# Fitting a minibinder to a GNAT acetyltransferase

The surface covered by this binder is a patch where short stretches of helix, a glycine-rich loop and the end of a strand pair come together. It belongs to a GNAT family acetyltransferase from Geodermatophilaceae, and the sequence shown may be a single domain of that protein. All structures and binding outcomes here come from a prediction model; none comes from an experiment.

Target: MEPADRRLFCRLWGRLSRETVYRRFHAPVHALPEESVRRLVTVDHDLREAVVAVVGGEVVGVARYDRPVEDPSTAEIAVLVEDAWQGVGVGRQLLAEVTGLAARRGVRTLTATVQPDNGPVLGLLRRVLPGATLTPEADVYAVTSPLAAPEPLPTAPPRVPVLASATH

Starting binder, 67 residues: SLDGAEKLRSERAVFEGREMELSVFRHEGNILIAIKPVDSDDEDEIMIKKFPNERKADIFIEYIANQ

Predicted structure:
């Protein structure tokens, strides 16, 4: 992980509302969680992956997947978009990219944990994962969705103006 | 609340197949962008975005215009 990536995540954290933090972590978090930073910088591009949206040199959103070692055909996904960039398609692009990577790597089941009052993320999941099932569990929804095997890659990938290219 | 906001400009852009009006304001040292569909007067369809300066707001407007 590059030091610049760490600074970008620290600056992103400073722009997040308490509500956005609570909805991502399912708890009130007052300081940048060392565990969250460590998970973002500790990706192997197989069991753990993170995709970022970069605009004007700043990270404005992050999506990730984590595959349990004991069941790598399953991946847990999470998405975080800073408040100013919510509702304008960034989360959808991030989820499409990270779920596409997961599918190409052999994931066939996605899971997520979502606050019941998080209508925007629930709506987003319905659009990206139309086969998803929601199960109430204590104070959250457990989301489970099948993930189809990917189509062959087209000759030119779709343009994603907000996402950073992993090839650079 | 937009009380005391100074309107700077408005622009039109097509976003997700729908024509949108983006109205740009200065308010309390920040830049606000109100985004509404041109074909709707429903207040529930208006989004308000807040940025610390015009440069960041312009980057956002360009993003919307290029989607």
């Amino acid at each position: 992980m590059e030091p610049a990536d760490r600074r970008l995540f620290c600056r992103l954290w400073g722009r997040l509302s308490r509500e956005t933090v609570y909805r991502r972590f399912h708890a009130p978090v007052h300081a940048l969680p060392e565990e969250s930073v460590r998970r973002l910088v500790t990706v192997d591009h197989d069991l753990r992956e993170a995709v970022v949206a970069v605009v004007g040199g700043e990270v404005v959103g992050v999506a990730r997947y984590d595959r349990p070692v004991e069941d790598p055909s399953t991946a847990e996904i999470a998405v975080l978009v800073e408040d100013a960039w919510q509702g304008v398609g960034v989360g959808r692009q991030l989820l499409a990219e990270v779920t596409g990577l997961a599918a190409r790597r052999g994931v066939r089941t996605l899971t997520a944990t979502v606050q019941p009052d998080n209508g925007p993320v629930l709506g987003l999941l319905r659009r990206v994962l139309p086969g998803a099932t929601l199960t109430p569990e204590a104070d959250v929804y457990a989301v489970t969705s099948p993930l189809a095997a990917p189509e062959p890659l087209p000759t030119a990938p779709p343009r994603v103006p907000v996402l950073a290219s992993a090839t650079h | 609340s937009l009380d005391g906001a100074e309107k700077l400009r408005s622009e039109r852009a097509v976003f997700e197949g729908r024509e949108m009006e983006l109205s740009v304001f200065r308010h309390e040292g920040n830049i606000l962008i109100a985004i509404k569909p041109v074909d709707s007067d429903d207040e529930d369809e208006i989004m308000i975005k807040k940025f610390p300066n015009e440069r960041k707001a312009d980057i956002f407007i360009e993003y919307i215009a290029n989607q």

In the starting model, the binder's helix lays Ile59 against target Val55, Phe60 and Tyr63 against Trp85 and Val88, and Ile64 against Val88. From the binder's strands, Phe15 meets Val88, while Lys49 and Phe51 meet Ala84. Polar links join binder Lys49 to the Gln86 backbone, Tyr63 to the Val88 backbone, Glu16 to Arg92, the Asn66 backbone to Arg159, and Gln67 to Gln93.

Each round mutates the template, meaning the best design so far, and is judged against it. Mutations always refer to the binder.

## Round 1

Q: How does K49F + I59W + Q67M compare with the starting design?

A: It ranks far worse and is dropped. In the template, Lys49 on the fourth strand lies against target Ala84 and hydrogen bonds to the Gln86 backbone, helix residue Ile59 touches Val55, and terminal Gln67 bonds to Gln93. The model cannot place the variant reliably. Lost hydrogen bonds or a bulky tryptophan could be responsible, but the mutations cannot be judged separately.

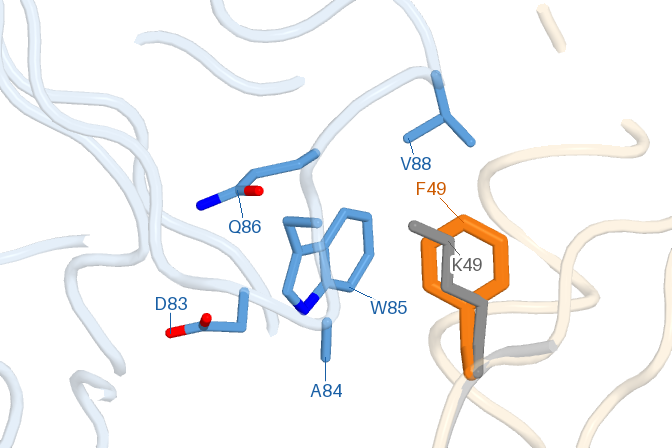
K49F overlaid on the earlier pose near target Ala84, Trp85 and Gln86, with the old side chain gray, the new one orange and target residues blue. Here and below, any dashes link polar atoms that lie close in one sampled model; the text follows the consensus of the predictions, so the two can differ.

## Round 2

Q: What happens with F15L + K49M + R55L?

A: The model predicts a large loss, so the template stands. Phe15, on the first strand, had covered target Val88, and helix residue Arg55 had only grazed Gly56. No dependable binding arrangement emerges. This variant also removes the Lys49 amine, which makes that change a suspect, though not an isolated one.

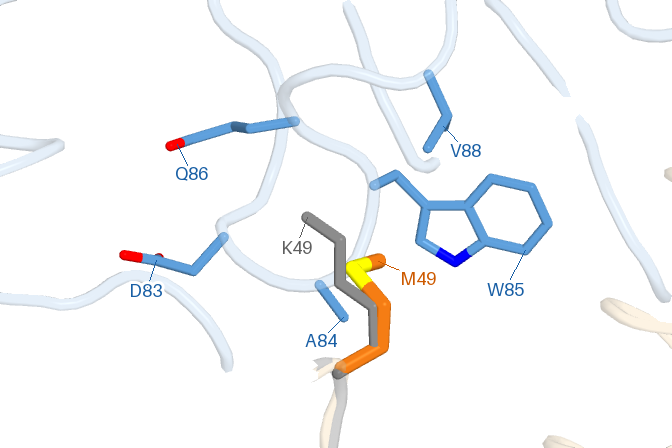
K49M overlaid on the earlier pose, beside target Ala84, Trp85 and Gln86.

## Round 3

Q: Does K50R make a difference?

A: It is predicted to be tolerated, ranking about level, and is not kept. Although it neighbours Lys49 on the strand, position 50 only brushes target Ala84 as either lysine or arginine. The charge is preserved and the interface hardly changes.

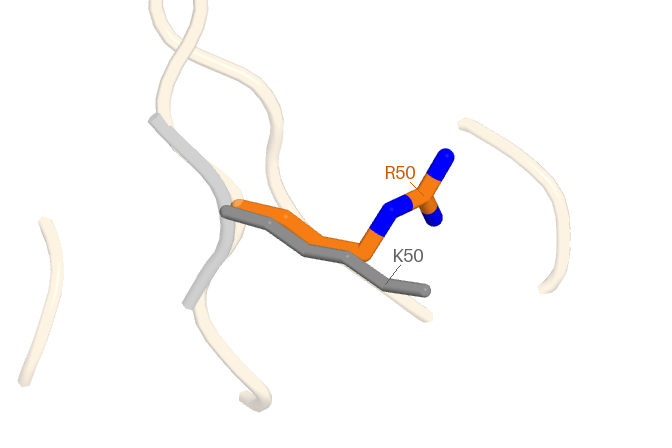
K50R, with no target residue near enough to draw.

## Round 4

Q: How does the binder respond to F60K?

A: It is far less likely to bind, by the model, and the mutation is discarded. Phe60 extends from the helix onto target Trp85 and Val88; with lysine, the binder has no trustworthy placement. A flexible, charged side chain is probably a poor substitute for a flat, nonpolar ring on this hydrophobic patch.

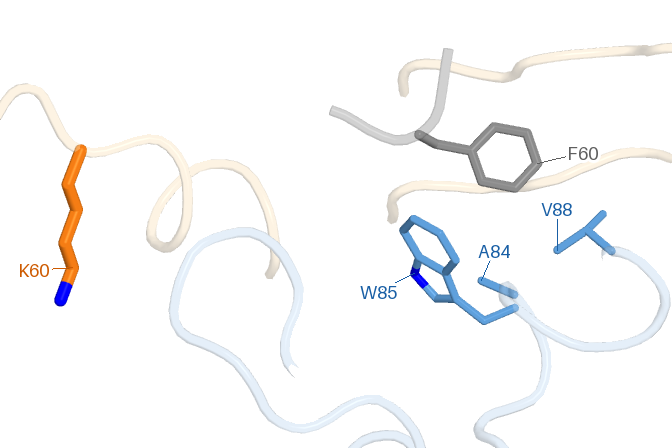
F60K overlaid on the earlier pose, with target Ala84, Trp85 and Val88.

## Round 5

Q: What is the effect of K56R?

A: It ranks better and becomes the template. Lys56, in the helix, has no lasting contact with the target. Arginine hydrogen bonds to the backbone of target Val55 and Gly56 and rests against Glu58. Since both residues are positive, the benefit likely comes from arginine's reach and its broad guanidinium group, which can donate to neighbouring carbonyls at once.

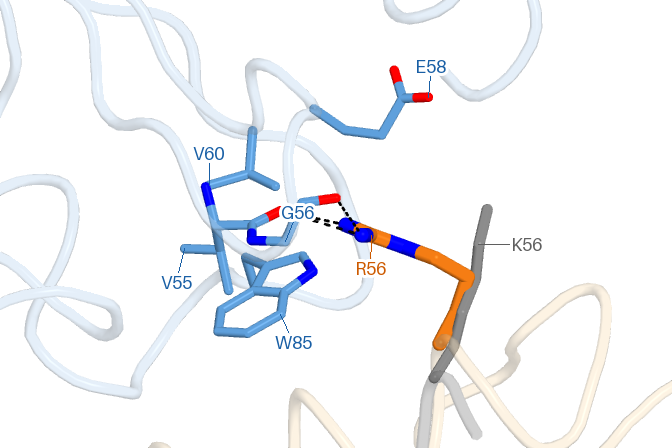
K56R alongside target Val55, Gly56 and Glu58.

## Round 6

Q: Where does E16R + H27K + M47Q land?

A: This is a predicted gain, and the whole set is carried forward. Loop residue Glu16 no longer holds target Arg92 steadily in this template, and its replacement brings a like charge near that arginine. Position 27, on the second strand, stays out of contact. Position 47, on the fourth, shifts from skimming Gly87 and Val88 to skimming Gln86 and Gly87. These contacts do not explain the gain, and no single mutation can claim it.

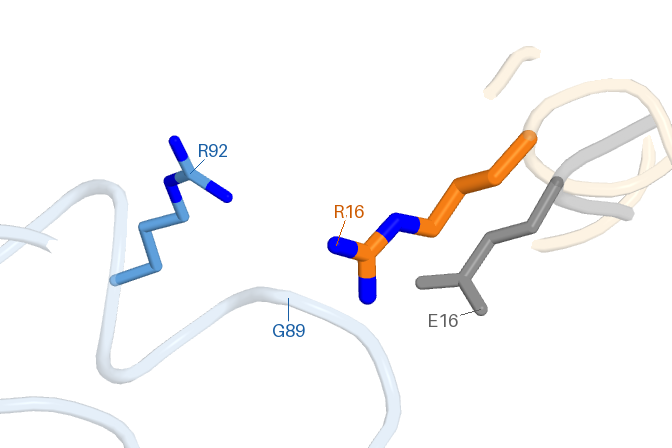
E16R near target Gly89 and Arg92.

## Round 7

Q: What follows from M20I?

A: The variant ranks worse and is set aside. Neither side chain at this second-strand position keeps contact with the target, so the interface offers no explanation. The branched isoleucine may alter the binder's own packing.

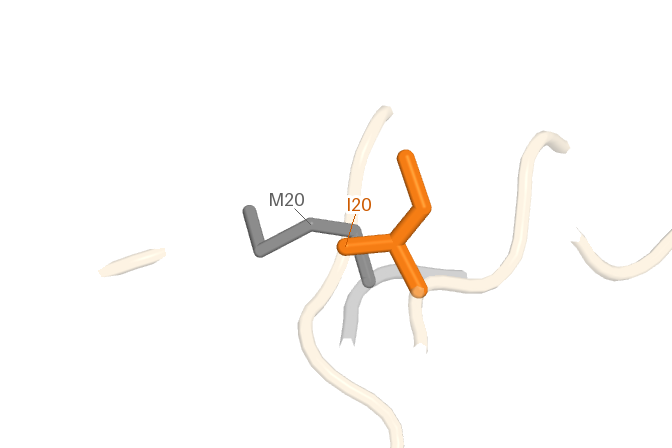
M20I, with no target residue within drawing range.

## Round 8

Q: How does K49M fare alone?

A: It is predicted to be severely damaging and is rejected. The model again fails to settle on a complex. Methionine has a similar slender shape and could in principle cover target Ala84, but it cannot donate lysine's hydrogen bond to the Gln86 backbone. The charged tip therefore appears important, and its removal could suffice to explain rounds 1 and 2.

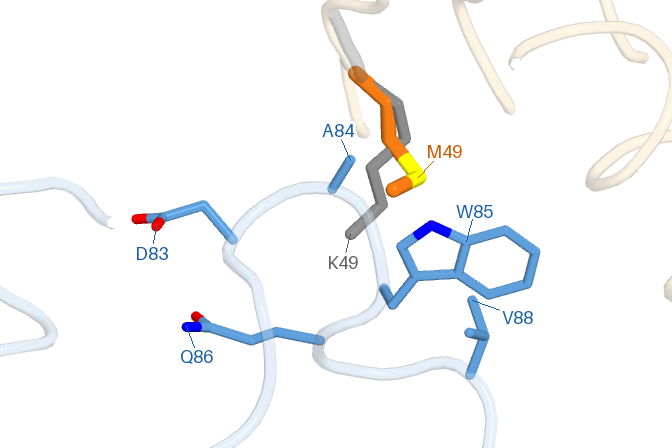
K49M overlaid on the earlier pose, among target Asp83, Ala84 and Gln86.

## Round 9

Q: What does K36R do?

A: The ranking is essentially unchanged, and the template keeps its lysine. This third-strand position engages the target in neither form, so trading one positive side chain for another plausibly has little to affect.

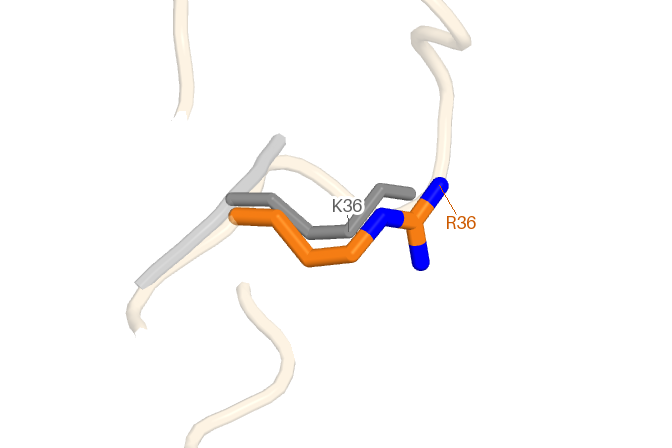
K36R, with no target residue close enough to show.

## Round 10

Q: What comes of Q67P?

A: A predicted loss, so glutamine stays. In this template, the binder's last residue only lightly touches target Gln93. Proline instead makes a backbone hydrogen bond to Arg159, yet the design is no better for it. Losing the polar side chain or constraining the chain's end may outweigh the new bond.

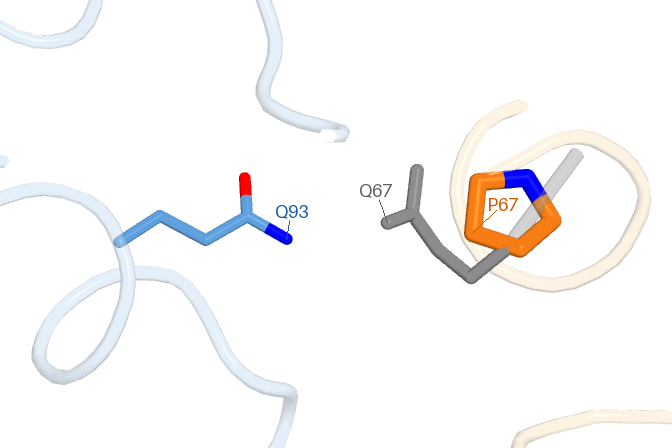
Q67P next to target Gln93.

## Round 11

Q: How does I35L + A65K rank?

A: The pair is predicted to be advantageous and joins the template. On the third strand, Leu35 just reaches target Val88, where isoleucine had no stable contact. Helix position 65 remains clear of the target. Elsewhere, binder Gln47 gains a hydrogen bond to the Gly87 backbone, and Tyr63 gains contact with Val90. The binder may be seated more snugly, though either mutation could be the cause.

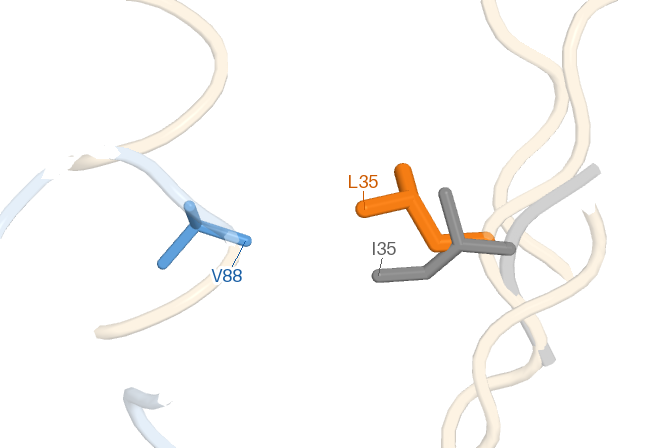
I35L beside target Val88.

## Round 12

Q: What is the outcome of F15M?

A: The binder is less likely to bind, by the model, and Phe15 is retained. Methionine still meets target Val88, but binder Gln47 loses its bond to Gly87, Tyr63 loses its bond to Val88, and Ile59 leaves Trp85. The rigid ring seems to help position the rest of the interface, as the leucine in round 2 may also have failed to do.

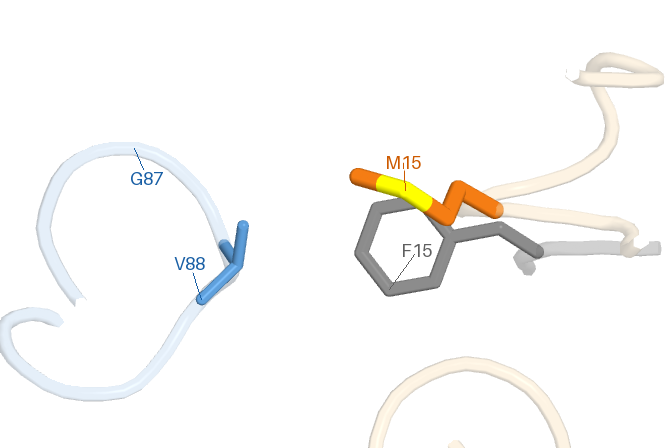
F15M with target Gly87 and Val88.

## Round 13

Q: How does R56E affect the design?

A: It ranks far worse and goes no further. Glutamate keeps neither arginine's bonds to the target's Val55 and Gly56 backbone nor its contact with Glu58. Binder Ile59 also slips off Val55 and Trp85, and Tyr63 off Pro161. A carboxylate cannot donate to carbonyls and is probably repelled by Glu58. The order of arginine, then lysine, then glutamate suggests that both shape and charge matter.

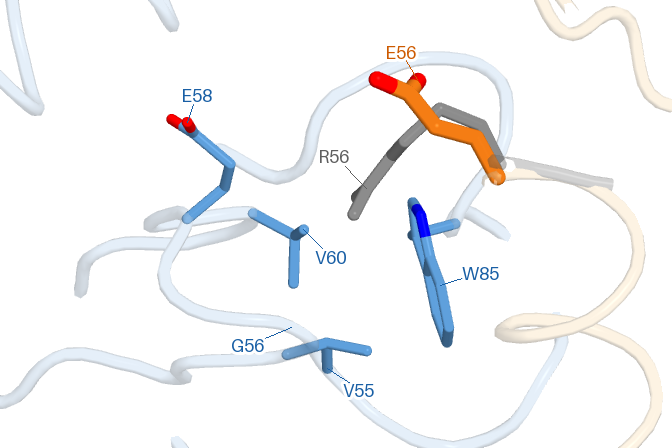
R56E facing target Val55, Gly56 and Glu58.

## Round 14

Q: What does the model make of Q47N + I59T + Q67W?

A: It predicts a large loss, leaving the template as it is. The shorter Asn47 gives up the bond to target Gly87. Thr59 still touches Val55 and Trp85 but not Gly56, and Trp67 trades a hydrogen bond with Gln93 for contact with Gly89. Binder Arg56 forms a salt bridge with Glu82 while losing its backbone partners, and Tyr63 leaves Val90. The new contacts apparently fail to compensate, but blame cannot be assigned to one mutation.

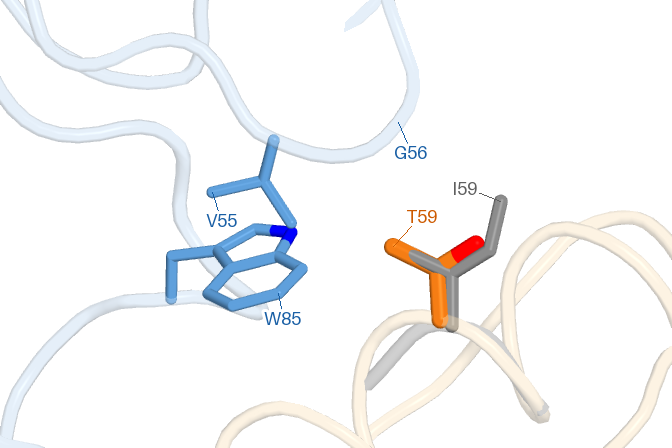
I59T against target Val55, Gly56 and Trp85.

## Round 15

Q: What results from F60Y?

A: The mutation is predicted to be highly damaging and is not adopted. Tyrosine still lies on target Trp85 and Val88, and binder Lys49 even adds a bond to the Ala84 backbone. However, Ile59 parts from Trp85 and Tyr63 from Pro161. The hydroxyl may crowd the site and nudge the helix. Together with F60K, this suggests that the patch disfavors polar groups.

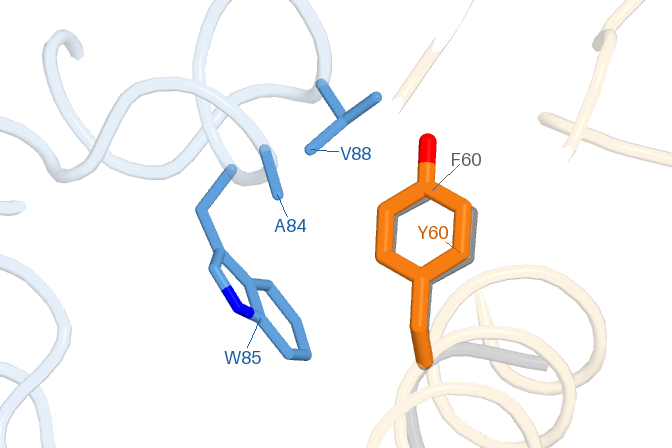
F60Y among target Ala84, Trp85 and Val88.

## Round 16

Q: How does K49R compare with the template?

A: It ranks worse, so lysine remains. Arginine preserves the contact with target Ala84 and the bond to the Gln86 backbone, and adds a bond to the Ala84 backbone. Meanwhile, binder Gln47 loses Gly87, Ile59 loses Gly56, and Tyr63 loses Pro161. Keeping a charged donor probably explains why the loss is milder than with methionine, while the larger head may displace its neighbours.

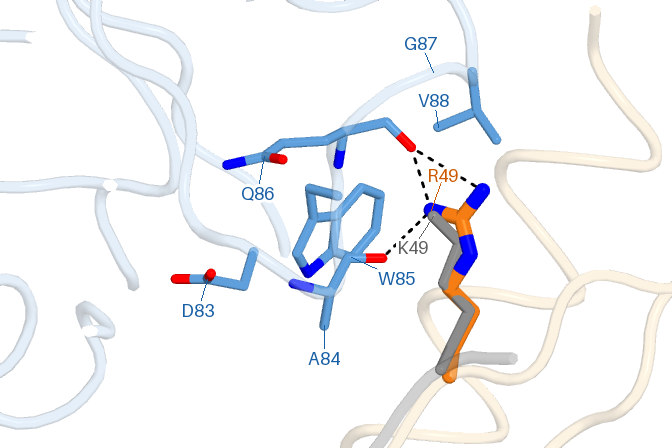
K49R near target Ala84, Gln86 and Gly87.

## The final design

The best design is the template from round 11, which carries E16R + H27K + I35L + M47Q + K56R + A65K. It ranks far better than the start, and its interface is predicted with confidence.

Final binder: SLDGAEKLRSERAVFRGREMELSVFRKEGNILIALKPVDSDDEDEIQIKKFPNERRADIFIEYIKNQ

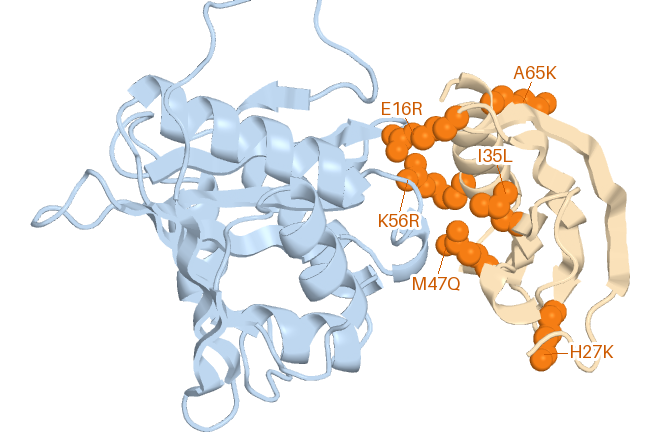
The whole final complex, with the target pale blue, the binder pale orange and side chains that differ from the start as orange spheres.

## What this target wants

The predictions favor a hydrophobic centre over target Trp85 and Val88. Binder position 60 does best as phenylalanine, and Phe15 outperforms methionine on Val88. Binder Ile59 spans Val55, Gly56 and Trp85, while Tyr63 touches Trp85, Val88, Val90 and Pro161 and bonds to the Val88 backbone. Phe51 covers Ala84, and Ile64 adds to the contact on Val88. Positions 51, 63 and 64 are never mutated, and 59 only in combinations, so their preferences are less certain.

Around that centre, the model favors hydrogen bonds to the target's backbone from side chains of the right size: lysine at binder position 49 for Gln86, and arginine at 56 for Val55 and Gly56. Gln47 bonds to the Gly87 backbone, though it is never tested alone, and Gln67 bonds to Gln93.

The predictions argue against a nonpolar residue at 49, an acid at 56, a charge or hydroxyl at 60, proline at 67 and isoleucine at 20. They also caution against judging a mutation by the bond it adds, since a new bond can come with lost contacts elsewhere in the interface.